# Nanobody mutants against a DUF2750 domain-containing protein

The target is a DUF2750 domain-containing protein from Gammaproteobacteria.

Target sequence: MSKLTSDIQANLELFVAETQQSKLVWGMRNEEGWLSCDSTEFENSEVMPFWSSKEDAQTHNVEEWSDFEVLEIPLDIFVEDWLLTLAEDGVLVGTNWNSQLEGKELEPSDLAKMYLD

Starting nanobody (numbered sequentially along the chain): QVQLQESGGGLVQAGGSLRLSCAASGRTHFLDGMGWFRQAPGKEREFVAAINIFGGSTNYADSVKGRFTISRDNAKNTVYLQMNSLKPEDTAVYYCAAWRNYSGRPRSIYWGQGTQVTVSS

This is the structural model for those sequences.
Amino acid sequence: MSKLTSDIQANLELFVAETQQSKLVWGMRNEEGWLSCDSTEFENSEVMPFWSSKEDAQTHNVEEWSDFEVLEIPLDIFVEDWLLTLAEDGVLVGTNWNSQLEGKELEPSDLAKMYLD
Amino acid sequence: QVQLQESGGGLVQAGGSLRLSCAASGRTHFLDGMGWFRQAPGKEREFVAAINIFGGSTNYADSVKGRFTISRDNAKNTVYLQMNSLKPEDTAVYYCAAWRNYSGRPRSIYWGQGTQVTVSS
């Protein structure tokens, strides 16, 4: 059962806690690349969503995203490679978006800092 | 940072064959595709061949179809270009490229240093 709610700050905190426990992050991609979306909060910004559990990512594997595959990413690779790469590309990170696609959009560096303390 | 290292270029007579290699290292987990472009003196860089890393599909420029084959070593992040039935018109610097697309949108392309292929008549 999903732990995600309408409290998007709590969902972000859950993202960090669960990924630290499992050592895994979950993303989505298809043959056209990793999933990215237009930001709803920031003009001319792109966001790549991730989830801290496979089940929560899979709730979005429907309709226009039905051809995506949910894939695990080792946490150390996520923090060391992915967040740096997304920062260089100017892409924000979405964390644990709920079933209504609500959630935090962060600068990759701000998310990385949460793993330091 | 993605680093690309080409090898295999050289001088060959028309009708001959060469095999180019390109090894990718660094932050390669995001890559969606790898491929080859070429640039002859005084001409613009042109597409030669590409392979999709996720699904393995290949694509070729019309000028090389049937003569060139792109392939990938899944274990080593390495792509190869087998070039058969070479023509003087194939003479160029061949560049390995690797790229990321997010939801089909081009984001980044990385280039190797290039390797010279010279086809003598």
């Amino acid at each position: 059962m999903s732990k995600l709610t309408s409290d998007i700050q709590a969902n972000l905190e859950l993202f960090v806690a669960e990924t630290q426990q499992s050592k895994l992050v979950w993303g989505m991609r298809n043959e056209e690349g990793w999933l990215s979306c237009d930001s709803t909060e920031f003009e001319n910004s792109e966001v790549m969503p991730f989830w801290s559990s496979k089940e929560d990512a899979q709730t979005h594997n429907v309709e226009e995203w039905s051809d995506f595959e949910v894939l695990e990413i080792p946490l150390d690779i996520f923090v060391e490679d992915w967040l740096l790469t997304l920062a260089e590309d100017g892409v924000l990170v979405g964390t644990n978006w709920n079933s209504q696609l609500e959630g935090k959009e962060l600068e990759p560096s701000d998310l990385a800092k949460m793993y330091l303390d | 940072q993605v680093q690309l290292q080409e090898s295999g270029g050289g001088l060959v007579q028309a009708g001959g064959s060469l095999r180019l290699s390109c090894a990718a290292s660094g932050r390669t987990h995001f890559l969606d595709g790898m491929g080859w472009f070429r640039q002859a003196p005084g001409k613009e860089r042109e597409f030669v061949a590409a392979i999709n890393i996720f699904g393995g599909s290949t694509n070729y420029a019309d000028s090389v179809k049937g003569r060139f084959t792109i392939s990938r070593d899944n274990a080593k992040n390495t792509v190869y270009l087998q070039m058969n039935s070479l023509k003087p018109e194939d003479t160029a610097v061949y560049y390995c490229a690797a790229w990321r697309n997010y939801s089909g949108r081009p984001r980044s392309i990385y280039w190797g240093q290039g390797t010279q292929v010279t086809v003598s008549s």

All structures and binding effects described here are computed, and none has been measured.

## 1. Tyr102Trp

Under the Tyr102Trp mutation, interaction with the target is predicted to be disfavoured. In the reference, initially the starting nanobody, Tyr102 of CDR3 lies against target Met48, Leu86, Asp89 and Val91 and hydrogen-bonds to Asp89. The mutant cannot be placed reliably on the target. Tryptophan is bulkier and lacks the hydroxyl, so it may fit this partly hydrophobic site poorly.

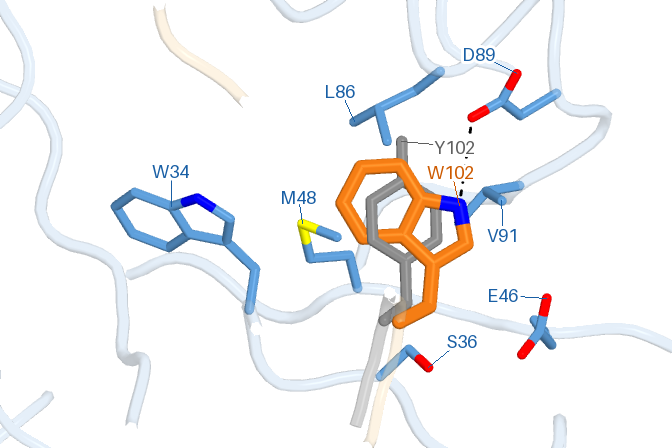
Tyr102Trp near target Met48, Leu86, Asp89 and Val91, with the old side chain gray, the new one orange and target residues blue. Each close-up shows one of several predicted models, with close polar atoms joined by dashes; the discussion ignores those that don't recur across predictions.

## 2. Arg100Ser and Asn101Gln

Bearing Arg100Ser and Asn101Gln, the binder is expected to bind less strongly. In CDR3, Arg100 rests on target Thr85 and forms a salt bridge with Asp89, whereas Asn101 only grazes target Glu32, Gly33 and Trp34. No dependable complex emerges for the mutant. Loss of the salt bridge is the likelier cause, although neither mutation is tested alone.

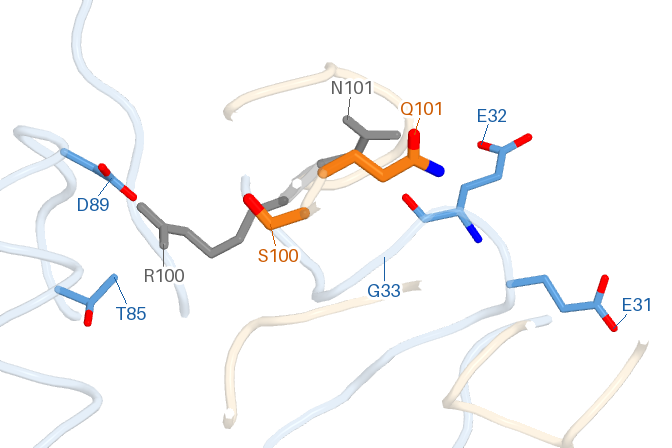
Arg100Ser and Asn101Gln with target Glu32, Gly33, Thr85 and Asp89.

## 3. Gly55Pro and Ser57Arg

For Gly55Pro with Ser57Arg, the prediction is essentially no change in binding. Both CDR2 residues originally skim target Glu31; Pro55 now sits against it and Arg57 forms a salt bridge with it. Elsewhere, binder Arg27 reaches target Leu84 and binder Asn101 gains a backbone hydrogen bond with target Trp34, but binder Asn52 loses its bond to the Glu31 backbone. Gains and losses may cancel, and the reference is retained.

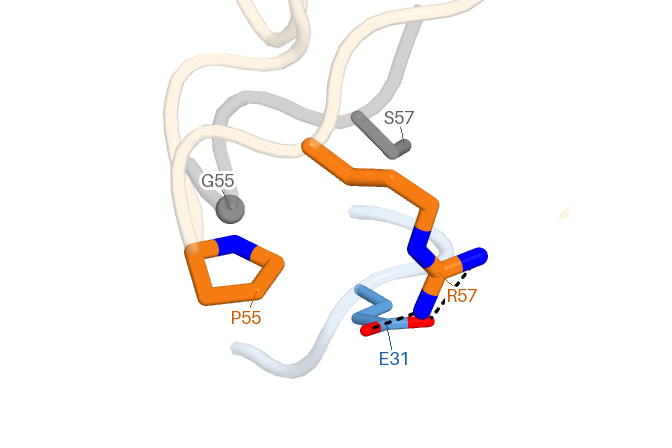
Gly55Pro and Ser57Arg beside target Glu31.

## 4. His29Gly and Phe54Thr

When His29Gly and Phe54Thr are applied, modelled binding weakens. In the reference, His29 of CDR1 contacts Ile77 on a target helix, and Phe54 of CDR2 covers target Arg29, Asn30, Glu31, Glu69 and Leu71. The mutant's position on the target is uncertain. Both mutations remove a ring and probably reduce the buried surface, but their effects cannot be separated.

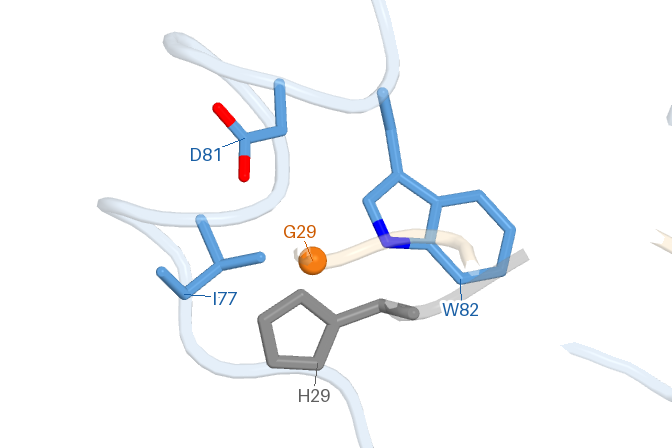
His29Gly with target Ile77, Asp81 and Trp82.

## 5. Phe54Arg

With Phe54Arg in place, the binder is predicted to bind worse. The mutant has no well-defined binding mode, even though arginine could in principle pair with target Glu31 or Glu69. The flat phenyl ring probably suits Leu71 and the aliphatic parts of the surrounding target side chains better, and target Arg29 may repel an added positive charge.

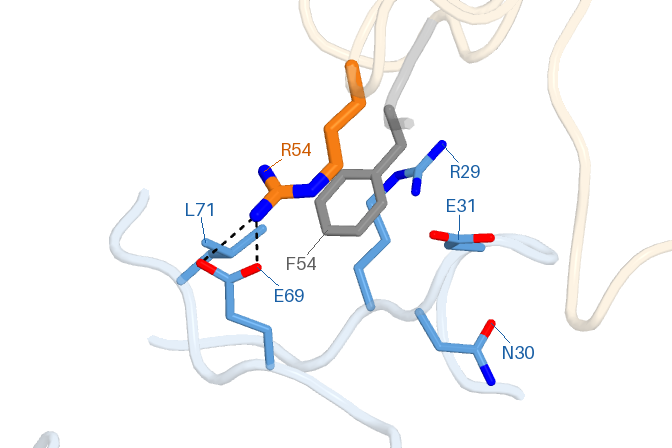
Phe54Arg among target Arg29, Asn30, Glu31, Glu69 and Leu71.

## 6. Phe54Gln and Arg107Met

Under Phe54Gln and Arg107Met, the computed interaction is disfavoured. The mutant, which is not docked with any certainty, lacks both the CDR2 ring and the CDR3 arginine that forms a salt bridge with target Glu46 and a hydrogen bond to the Asp89 backbone. Either loss could be responsible, but the result is consistent with position 54 preferring a nonpolar ring to a polar side chain.

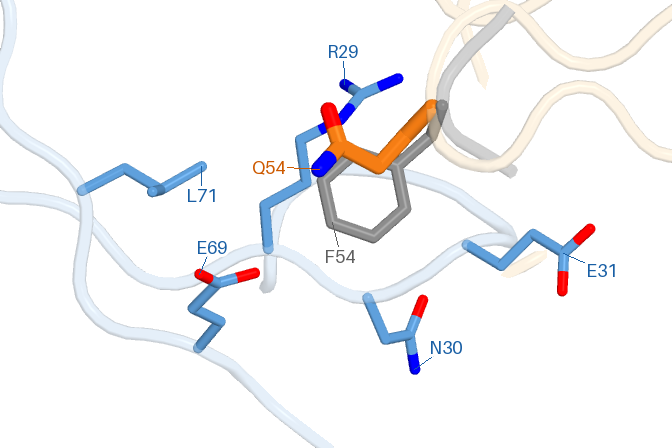
Phe54Gln among target Arg29, Asn30, Glu31, Glu69 and Leu71.

## 7. Asp32Glu

Bearing Asp32Glu, the binder is expected to bind with about the same strength. This CDR1 residue forms a salt bridge with target Arg29 both before and after the mutation. The site appears to accommodate either length of acidic side chain, and Asp32 is kept.

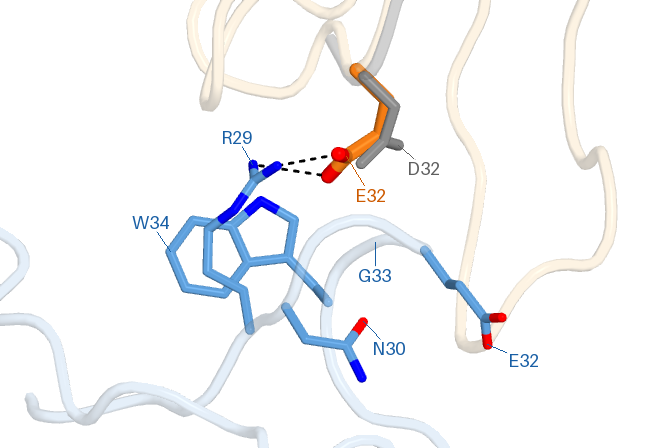
Binder mutation Asp32Glu near target Arg29, Asn30 and Trp34.

## 8. Asn101His

For Asn101His, the prediction is no appreciable effect on binding. Like asparagine, histidine makes only glancing contact with the target loop residues Glu32, Gly33 and Trp34. The imidazole ring apparently finds no new partner, and the reference is unchanged.

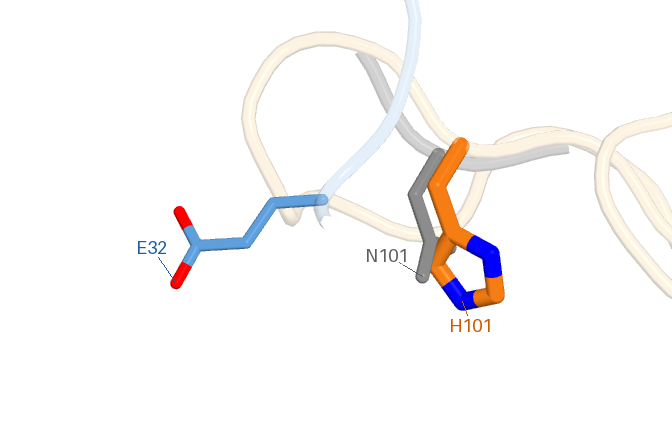
Asn101His beside target Glu32.

## 9. Tyr102Arg

When Tyr102Arg is applied, predicted binding weakens. Modelling does not settle on a complex for this mutant. Arginine could complement target Asp89, but it brings a charge next to Met48, Leu86 and Val91. Together with the tryptophan mutant, this suggests that the site favours tyrosine's particular combination of ring size and hydroxyl.

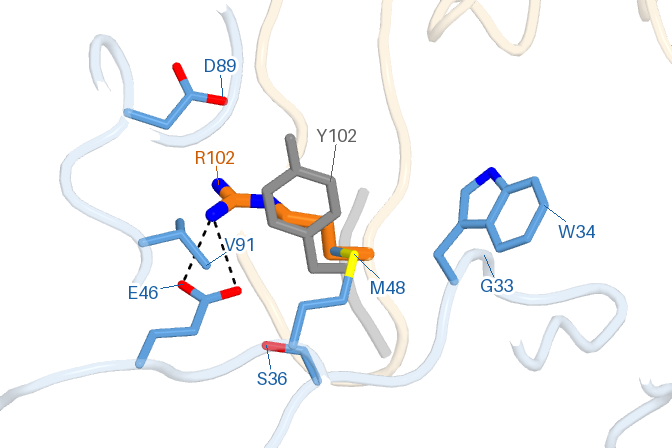
Tyr102Arg near target Glu46, Met48, Asp89 and Val91.

## 10. Arg107Lys

With Arg107Lys in place, the binder is expected to bind better. Lysine preserves the salt bridge with target Glu46 but gives up the hydrogen bond to the Asp89 backbone, while binder Ser103 gains a backbone hydrogen bond with target Glu32. The smaller cationic group may let CDR3 settle more favourably, although the contacts do not establish this. The mutant becomes the reference.

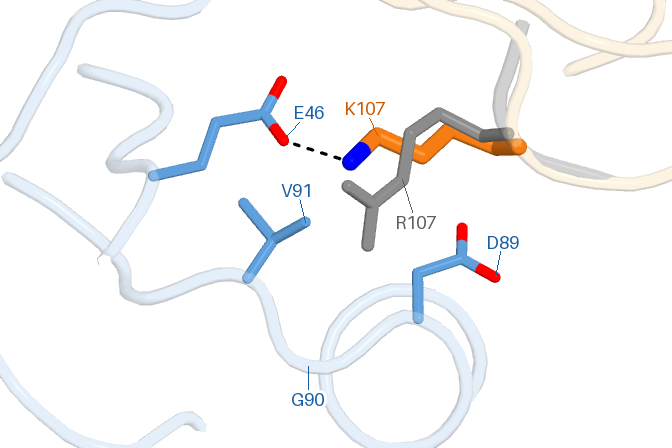
Arg107Lys with target Glu46, Asp89, Gly90 and Val91.

## 11. Asn101Thr

Under Asn101Thr, the modelled interaction is largely unaffected. Threonine hydrogen-bonds to the backbone of target Glu32, which asparagine only brushes. A bond at this peripheral position may do little more than replace one to water, and the mutation is not carried forward.

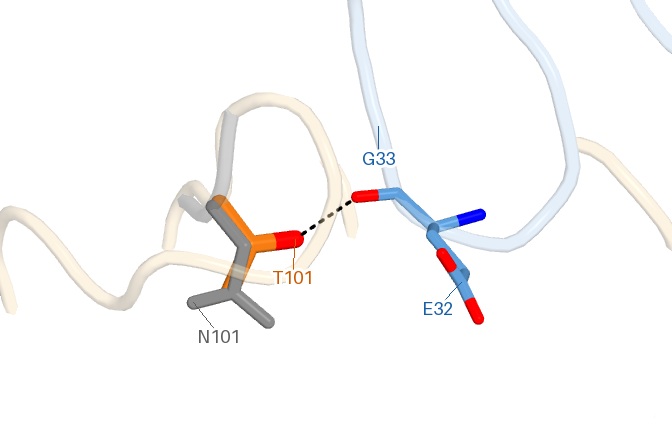
Asn101Thr beside target Glu32 and Gly33.

## 12. Tyr102Lys

Bearing Tyr102Lys, the binder is predicted to bind far less strongly. In the current reference, Tyr102 retains its contacts with target Met48, Leu86, Asp89 and Val91, and its backbone also hydrogen-bonds to target Ser36. The mutant yields no trustworthy placement. As with arginine, a flexible cation seems a poor substitute for a ring that covers nonpolar residues while bonding to Asp89.

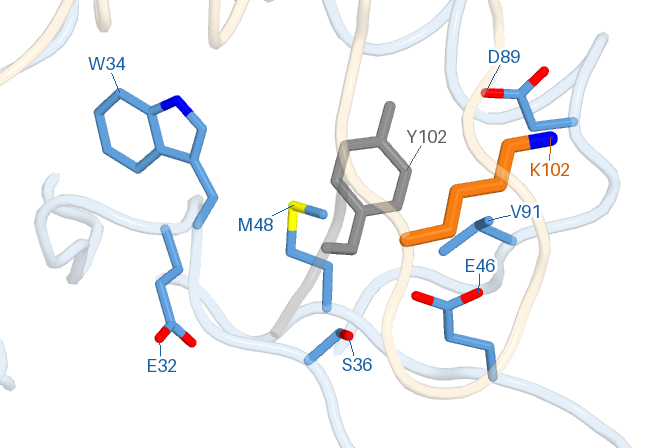
Tyr102Lys near target Ser36, Met48, Asp89 and Val91.

## 13. Phe30Met

For Phe30Met, the prediction is enhanced binding. In the reference, Phe30 of CDR1 contacts target Trp82, Thr85 and Leu86. Methionine keeps these and also reaches Trp34 and Met48, as phenylalanine does in the starting design.

The backbones of binder Thr28 and His29 gain hydrogen bonds to target Asp81, and binder Arg27 meets Leu84 while losing its hydrogen bond to Thr85. Binder Phe54 loses contact with target Asn30 and Glu31. The flexible side chain plausibly conforms better to the hydrophobic patch, letting CDR1 lie closer to the helix. This mutant becomes the reference.

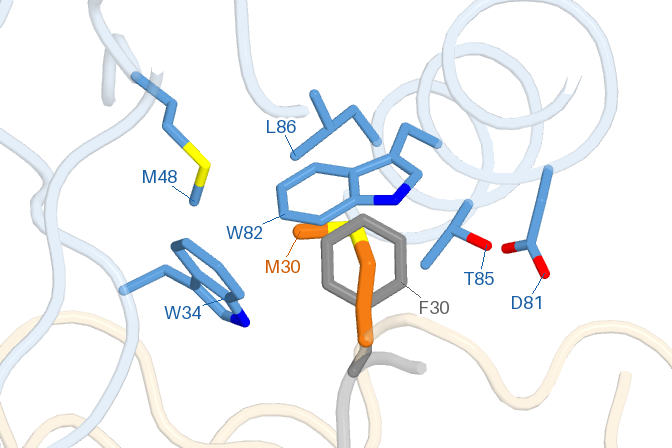
Phe30Met among target Trp34, Met48, Trp82, Thr85 and Leu86.

## 14. Asn101Ser

When Asn101Ser is applied, predicted binding stays about the same. Serine, like asparagine, remains at the fringe of target Glu32, Gly33 and Trp34. Shortening a side chain so little engaged seems to cost nothing, and the reference stands.

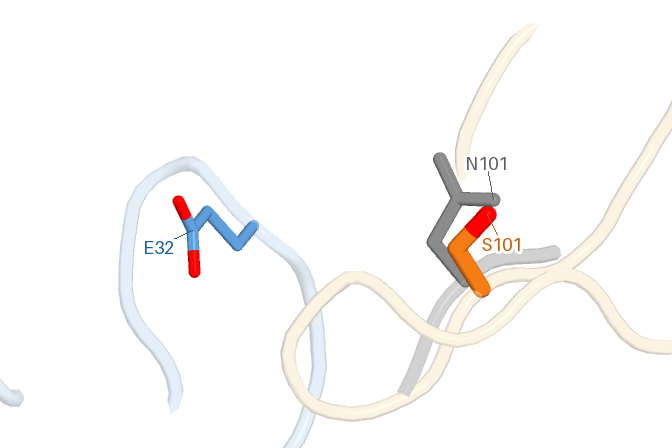
Asn101Ser beside target Glu32.

## 15. Asn52Leu

With Asn52Leu in place, the binder is expected to bind about as well as the reference. Asn52 of CDR2 hydrogen-bonds to the backbone of target Glu31 in the starting design, but is now only marginally in contact. Leucine has no persistent target partner, so little appears to be lost or gained. Asn52 is kept.

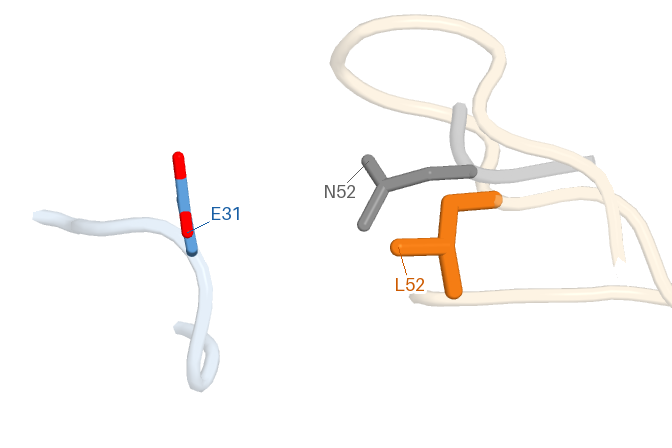
Asn52Leu near target Glu31.

## 16. Ile53Leu and Asn101Val

Under Ile53Leu and Asn101Val, interaction with the target is predicted to be favoured. Neither isoleucine nor leucine at CDR2 position 53 makes lasting contact with the target, and Val101 skirts target Glu32, Gly33 and Trp34 just as asparagine does. The contacts therefore do not explain the gain. An effect on loop conformation is possible, but neither mutation can be credited alone. Both are carried forward.

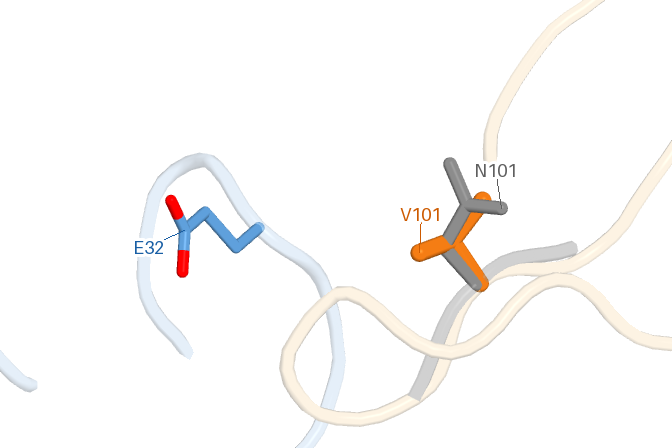
Asn101Val beside target Glu32.

## Final design

The best design carries Phe30Met, Ile53Leu, Asn101Val and Arg107Lys. It is predicted to bind far better than the starting nanobody, and its interface is modelled with confidence.

Final sequence: QVQLQESGGGLVQAGGSLRLSCAASGRTHMLDGMGWFRQAPGKEREFVAAINLFGGSTNYADSVKGRFTISRDNAKNTVYLQMNSLKPEDTAVYYCAAWRVYSGRPKSIYWGQGTQVTVSS

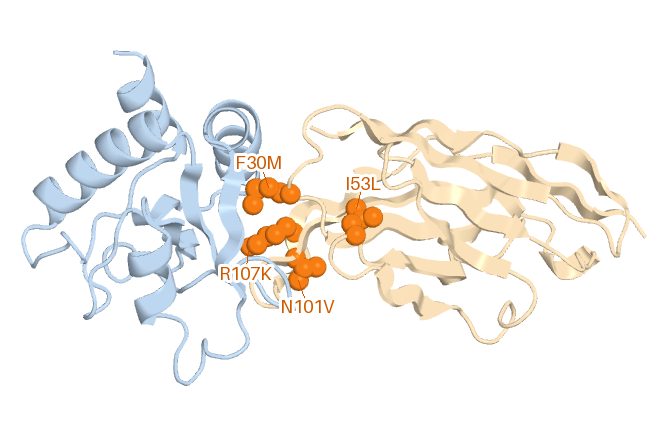
The final complex, with the target pale blue, the binder pale orange and side chains that differ from the start shown as orange spheres.

## What the predictions favour

The target presents a hydrophobic patch bordered mostly by acidic residues. The predictions favour methionine over phenylalanine at binder position 30, against target Trp34, Met48, Trp82, Thr85 and Leu86. They favour tyrosine at 102, covering Met48, Leu86 and Val91 while hydrogen-bonding to Asp89, and phenylalanine at 54, over target Arg29, Glu69 and Leu71.

Around this core, complementary charges appear to suit the target. Binder Arg27 pairs with Glu88, Arg100 with Asp89, and Arg105 with Asp38 and Glu46, although none is varied alone. Lysine is preferred to arginine at 107, opposite Glu46, and either acidic residue serves at binder position 32, opposite target Arg29. Backbone hydrogen bonds complete the interface, from CDR1 to target Asp81 and from binder Ser103 and Gly104 to the target loop around Glu32.

The predictions argue against tryptophan or a cation at 102 and against arginine at 54. Paired mutants also caution, less conclusively, against removing the His29 ring, placing other polar residues at 54, or neutralising position 100 or 107. Positions 52, 55, 57 and 101 tolerate change, but added polar contacts with target Glu31 or Glu32 from positions 57 and 101 bring no clear predicted gain.